The target is the HTH-type transcriptional regulator PuuR, from the Terrabacteria group.

Target sequence: MRVEEYIPLRITELCEKRGYTKYRLSQLTDMSQTALANIINQKSVPTVVTLERICKAFGITLAQFFTEDGGRLNLTEEQNETLEIWDGLETKEREIFLSFIRSLKK

Starting nanobody, numbered sequentially along the chain: EVQLVESGGGLVQPGGSLRLSCAASGGSIDNYIMGWFRQAPGKEREFVAAIVASWDSIAYADSVKGRFTISADNSKNTAYLQMNSLKPEDTAVYYCAKGRRISNLDWGQGTLVTVSS

A model of the two together, with the target as the first chain:
Amino acid sequence: MRVEEYIPLRITELCEKRGYTKYRLSQLTDMSQTALANIINQKSVPTVVTLERICKAFGITLAQFFTEDGGRLNLTEEQNETLEIWDGLETKEREIFLSFIRSLKK
Amino acid sequence: EVQLVESGGGLVQPGGSLRLSCAASGGSIDNYIMGWFRQAPGKEREFVAAIVASWDSIAYADSVKGRFTISADNSKNTAYLQMNSLKPEDTAVYYCAKGRRISNLDWGQGTLVTVSS
């Protein structure tokens, strides 16, 4: 699914999940209802800055906006830190890490 | 569990039109994502269009924008896909989808659309 398809549906999903109306979202974002309507009916694609403002109204980050709840990564701070460490490891270091973690699961 | 029934598929010549219907059993579709996806032979299932009627929320894939129109009739719990200016590339099995989350949709059984001379 492309970003211009995902954005209108994700905003609508988040509003439904939180019980927000179009009016409530317009208040929380300080955007006109017309501007929001154009975004959710795909007449316009928001800038990243505009999308960040919308995300703040939902109490989420841009990363969380693009990560689907319920079936996607919903990681704790500790889990996120673990992934950042993992990303910095070389192949051999990752093998050692996995071997150690597997040994703890006996 | 399949609670979505697609209809309206068939064989049509290039440039022709078809209207697909998806009847949902159970409650209202008003606050749900109602969508259409398609899968051509040997390809992955791809997004076509979706609507959340209570929000006037609509999205189209770029490849169908301007040619296809999605709509919903809440009184009939039915979503429609009007397909105009059909091309051979539109040949696929079209699946209706329904859900509260784009990541977790219920699917219909599909209806075949063939666009051929």

All structures and binding effects here are computed, not measured, and may be mistaken.

Problem. Taking the starting nanobody as the parent, say what N31R/S57W/S103H does to the predicted interaction with the target.

Solution. It loosens the interaction greatly, and no reliable pose emerges. In the parent, N31 (CDR1) rests on target E16, S103 (CDR3) rests on target E68, and S57 (CDR2) hydrogen-bonds to target T12 and the backbone of P8 and I40. Tryptophan may be too bulky for that polar niche, but the three substitutions cannot be separated.

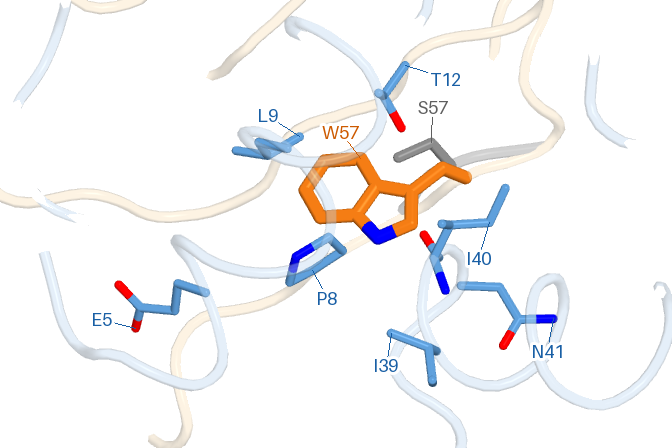
S57W laid onto the parent's pose near target P8, T12 and I40, with the old side chain gray, the new one orange and target residues blue. In every panel, a dashed line is a polar contact in that particular model; the description keeps to bonds found in a majority of the models.

Problem. Is A50P predicted to be deleterious to binding?

Solution. Yes, severely, and the complex cannot be modelled with confidence. The parent's A50, in CDR2, packs against target L9. Proline lacks an amide hydrogen and restricts the backbone, so it probably distorts the strand supporting this loop.

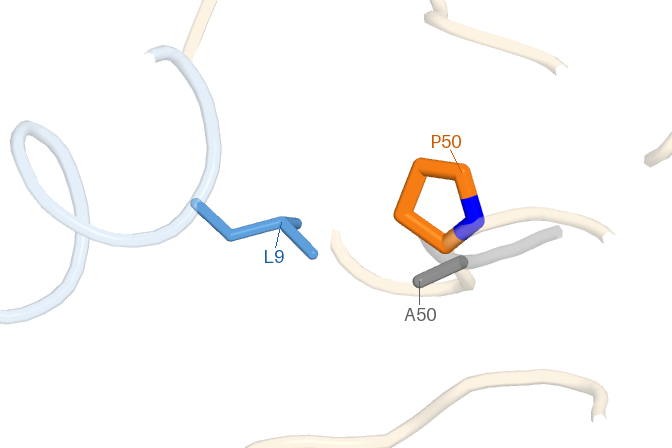
A50P laid onto the parent's pose beside target L9.

Problem. Claim: N31Y/I102E/S103N and the parent are predicted to bind about equally. True or false?

Solution. False; the design is expected to bind far worse and has no trustworthy pose. The parent's I102, in CDR3, lies against target M1 and Y6, with its backbone hydrogen-bonded to E13. Glutamate would put charge on a hydrophobic patch bordered by acids, though the other substitutions may also contribute.

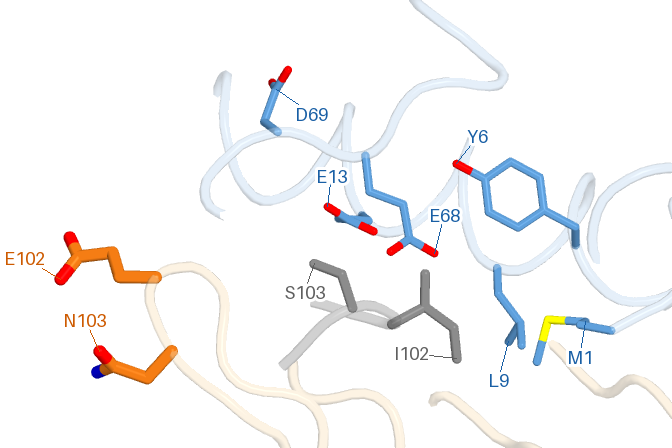
I102E and S103N laid onto the parent's pose near target M1, Y6, E13 and E68.

Problem. Tag the predicted binding of N31D as better, worse or a tie.

Solution. Worse. Binder residue 31 still touches target E16, but now brings a negative charge close to it. Since the shape hardly changes, repulsion is the likely cause.

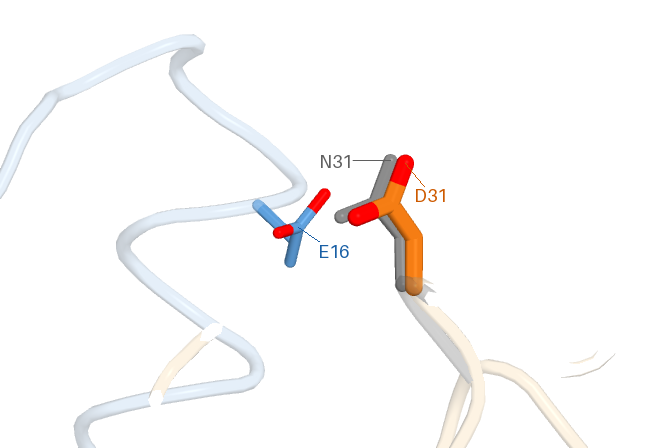
N31D beside target E16.

Problem. Would D56F/S57V/S103N help or hurt the modelled interaction?

Solution. It would hurt considerably. Binder V57 keeps contact with target I40 but lacks serine's hydrogen bonds, and F56, like the aspartate before it, only grazes the target. Binder I58 loses its backbone hydrogen bond with target I40, and binder A59 loses contact with target E5. Binder N103 gains a hydrogen bond to target Y6, apparently too little to offset the losses in CDR2.

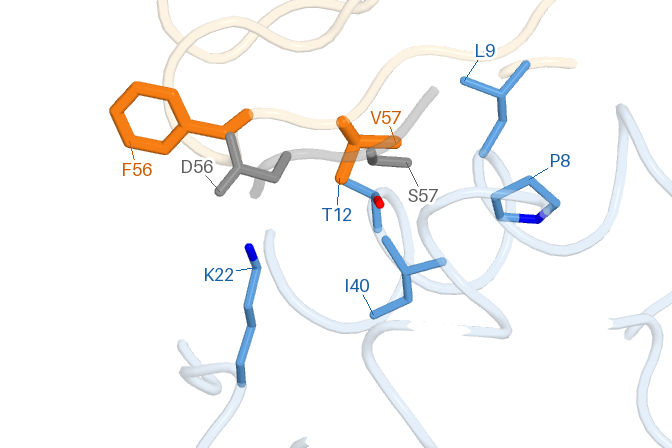
S57V and D56F near target P8, T12, K22 and I40.

Problem. Is predicted binding preserved, improved or reduced following A59Q/I102V/S103L?

Solution. Greatly reduced, with no dependable pose. The parent's small A59, in CDR2, fits against target E5 and L9, where glutamine may lack room. In CDR3, valine shortens the side chain facing target M1 and Y6, and leucine puts a hydrophobic group by target E68. Any of these could matter.

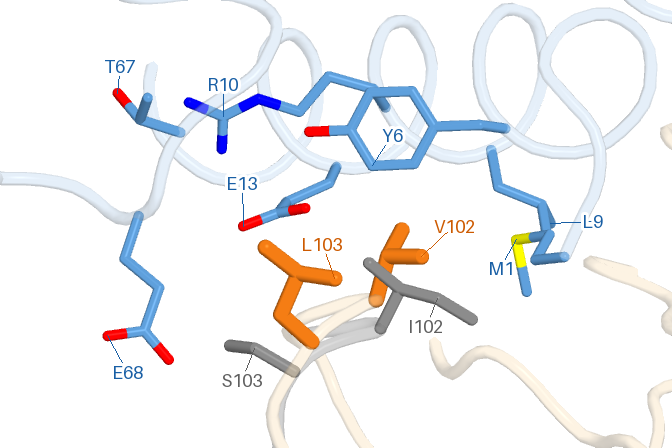
I102V and S103L near target M1, Y6, E13 and E68.

Problem. Say what R101N/I102L/S103R does to the computed interaction.

Solution. Nothing notable; the interaction holds, and the parent is kept. Binder N101 still packs on target E13, without arginine's like charge near target K17. Binder L102 adds target L9 to its contacts with M1 and Y6 but loses the backbone bond to E13. Binder R103 forms salt bridges with target E13 and D69. Gains and losses may cancel, and CDR3 appears to allow some variation.

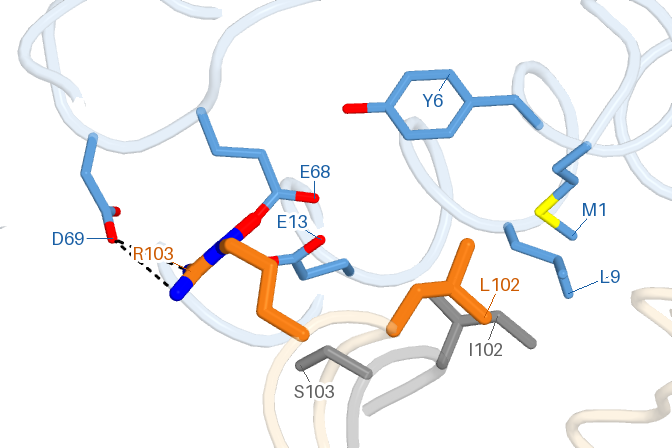
I102L and S103R near target Y6, L9, E13 and D69.

Problem. Is V52H/I58N/R101K deleterious to predicted binding?

Solution. Yes, strongly. Binder K101 behaves much like arginine, so the damage more likely lies in CDR2. There H52 extends valine's contact with target T12 to reach E16, while N58 loses the backbone bond with target I40 and only brushes the surface. Binder W55 no longer packs on target E16, and hydrogen bonds from binder S57 to target P8 and binder I102 to target E13 disappear.

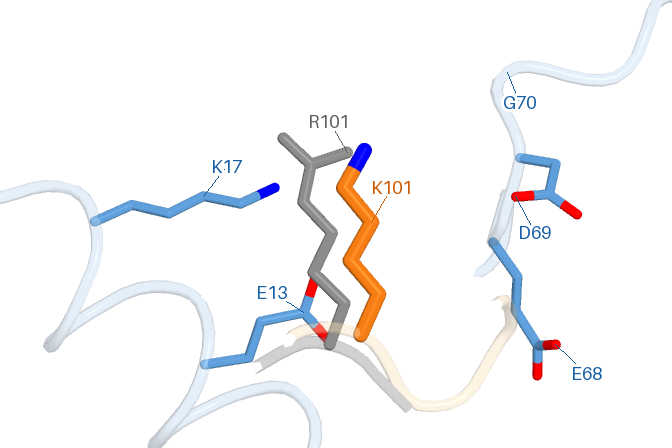
R101K near target E13, K17 and D69.

Problem. Claim: S57E/I58P/S103D matches the parent in predicted binding. True or false?

Solution. False; predicted binding is much worse, and the pose is too uncertain to read. Glutamate replaces the small hydroxyl side chain at binder 57, proline may disrupt the backbone pairing of binder 58 with target I40, and aspartate sets an acid beside target E68. Each is a plausible liability.

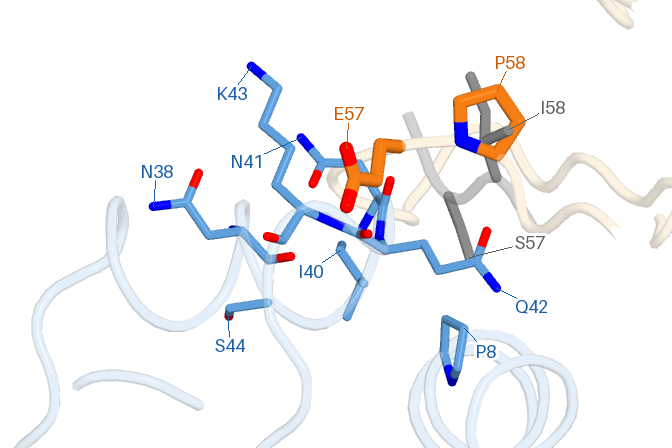
S57E and I58P laid onto the parent's pose near target P8, I40 and N41.

Problem. Tag W55F/R101Y/S103E as better, worse or a tie in modelled binding.

Solution. Worse, by a wide margin, with no credible pose. The parent's W55, in CDR2, nestles among target T12, C15, E16, Y20, T21, K22 and I40, and hydrogen-bonds to E16. Phenylalanine is smaller and has no ring NH to donate. Binder E103 could also repel target E68, so the blame cannot be assigned.

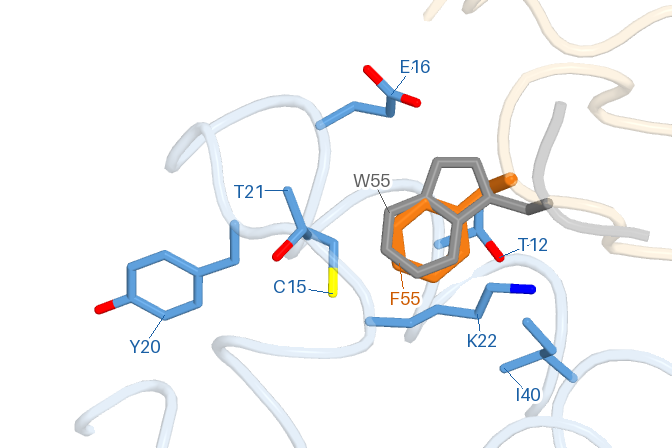
W55F among target T12, C15, E16 and K22.

Problem. Would W55R/D56G/R101D be expected to help or hurt the interaction?

Solution. It would hurt badly, leaving no well-defined pose. Arginine at binder 55 gives up the broad ring and could face repulsion from target K22. Glycine at the barely engaged position 56 may loosen the loop, and aspartate at 101 would sit by target E13. Their separate effects are unknown.

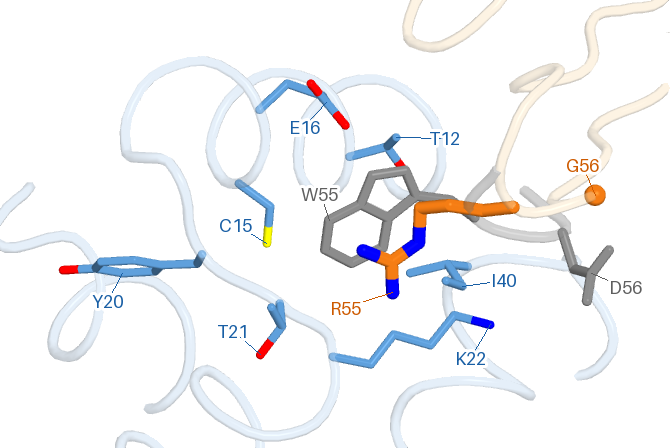
W55R and D56G laid onto the parent's pose near target E16, K22 and I40.

Problem. Is computed binding preserved, improved or reduced following I58V/R101E/I102P?

Solution. Reduced. Binder V58 keeps the backbone bond with target I40 and adds contact with N41. Binder E101 gains a salt bridge with target K17 but lies near the like-charged E13. Binder P102 touches target M1, Y6 and L9, yet loses the backbone bond to E13. Framework F47 also lets go of target L9, and binder W55 loses its backbone bond to target K22. Together the losses seem to outweigh the gains.

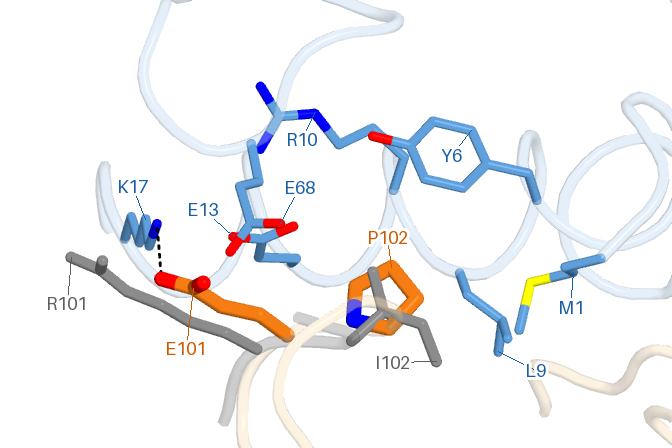
I102P and R101E near target Y6, L9, E13 and K17.

Problem. Say what W55Q does to the predicted interaction.

Solution. It loosens the interaction drastically, and no convincing pose remains. Glutamine can donate a hydrogen bond but cannot cover the target surface around T12, C15, E16 and K22 as tryptophan does. This lone substitution suggests that the large ring is an anchor, consistent with the designs carrying W55F and W55R.

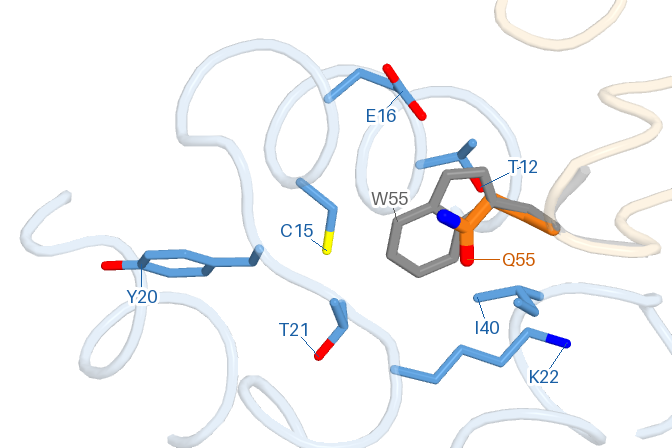
W55Q laid onto the parent's pose among target T12, C15, E16 and K22.

Problem. Is I58L deleterious to modelled binding?

Solution. No; it is advantageous, and this design becomes the parent. Binder L58 retains the backbone bond with target I40 and now packs on N41. Leucine's shape may suit this loop better. Valine also reaches N41, in a poorer design with other substitutions, so that contact alone guarantees nothing.

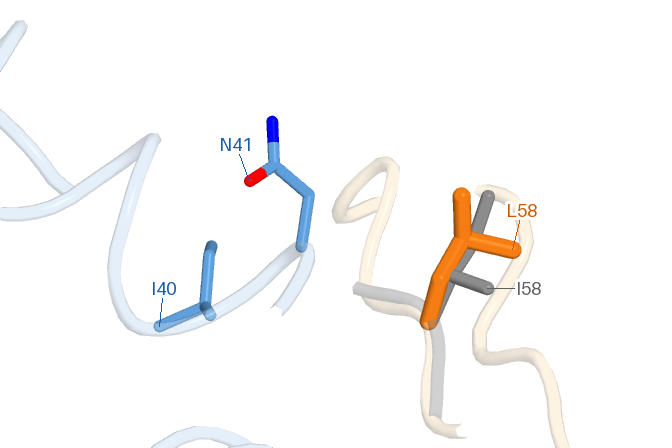
I58L beside target I40 and N41.

Problem. Claim: adding R101K/I102V/S103I to this parent leaves predicted binding about equal. True or false?

Solution. False; the design is predicted to bind worse. Binder K101 keeps contact with target E13 and adds a salt bridge with D69. Binder V102 still touches target M1, Y6 and L9, and forms a backbone bond to E13 that this parent lacks. Binder I103 stays against target E68. These contacts do not explain the decline.

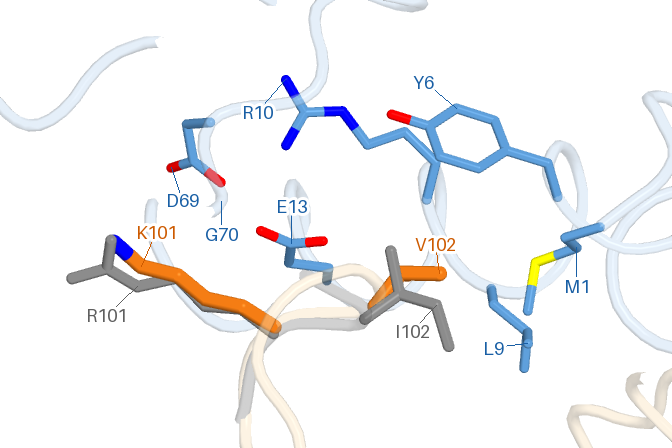
I102V and R101K near target Y6, L9, E13 and D69.

Problem. Tag the expected binding of D56E/S57T/A59S as better, worse or a tie.

Solution. Better, and this design becomes the parent, with I58L retained. The longer E56 forms a salt bridge with target K22, whereas aspartate only skims the surface. Binder T57 keeps the hydrogen bond to target T12 and packs on P8 and L9, though it gives up the bond to the I40 backbone. Binder S59 stays on target L9 and hydrogen-bonds to the backbone of E5. The gain belongs to the three substitutions together.

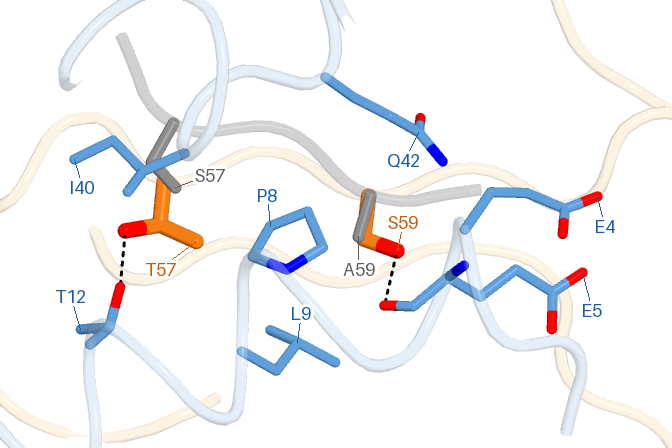
S57T and A59S near target E5, P8, L9 and T12.

Problem. Would T57V help or hurt this parent's predicted interaction?

Solution. It would hurt greatly. Valine swaps threonine's hydroxyl for a methyl group, so it packs on target P8, T12 and I40 but cannot hydrogen-bond to T12. Neighboring binder L58 loses both its backbone bond with target I40 and its contact with N41. The hydroxyl probably holds this stretch in place, which fits the poor designs carrying valine, tryptophan or glutamate here.

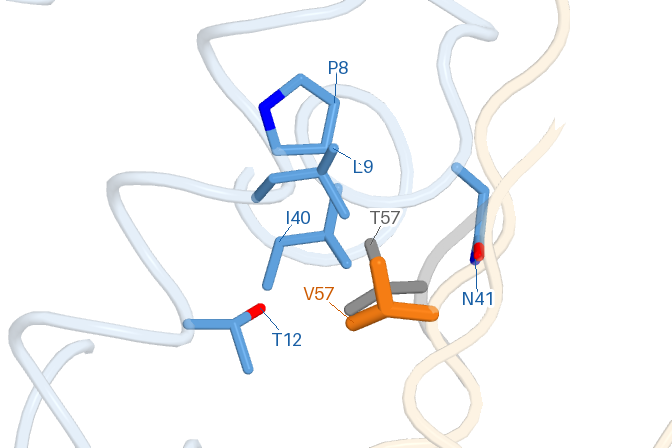
T57V near target P8, T12 and I40.

The best design overall carries D56E/S57T/I58L/A59S, all in CDR2. It is predicted to bind better than the starting nanobody, with moderate confidence in the modelled interface.

Final sequence: EVQLVESGGGLVQPGGSLRLSCAASGGSIDNYIMGWFRQAPGKEREFVAAIVASWETLSYADSVKGRFTISADNSKNTAYLQMNSLKPEDTAVYYCAKGRRISNLDWGQGTLVTVSS

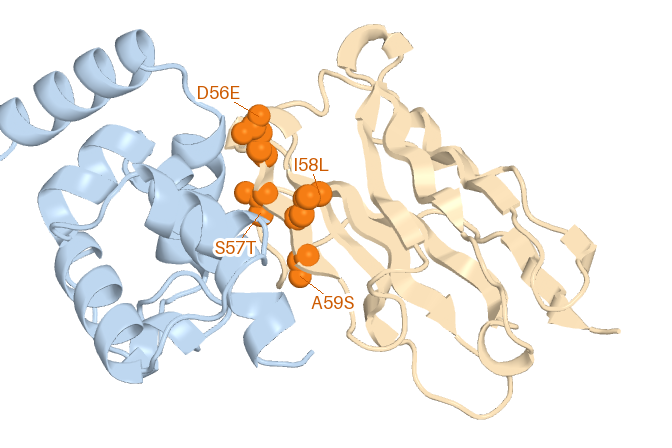
The whole final complex, with the target pale blue, the binder pale orange and side chains that differ from the start as orange spheres.

Against this target, the predictions favor an interface carried by CDR2. They favor tryptophan at binder 55 against the target's T12–E16 helix and K22, a small hydroxyl side chain at 57 for target T12, and leucine at 58 with its backbone bonded to target I40. Glutamate at 56, reaching target K22, and serine at 59, reaching target E5, are favored in combination with T57. Binder F47, A50 and I102 provide hydrophobic cover for the target's M1, Y6 and L9 patch, and CDR3 tolerates some change.

The predictions disfavor replacing W55, removing the hydroxyl at 57, proline at 50 and an acid at 31 beside target E16. Acids at 101–103 appear only in poorer designs, though always alongside other substitutions. Added salt bridges in CDR3 do not by themselves signal better predicted binding.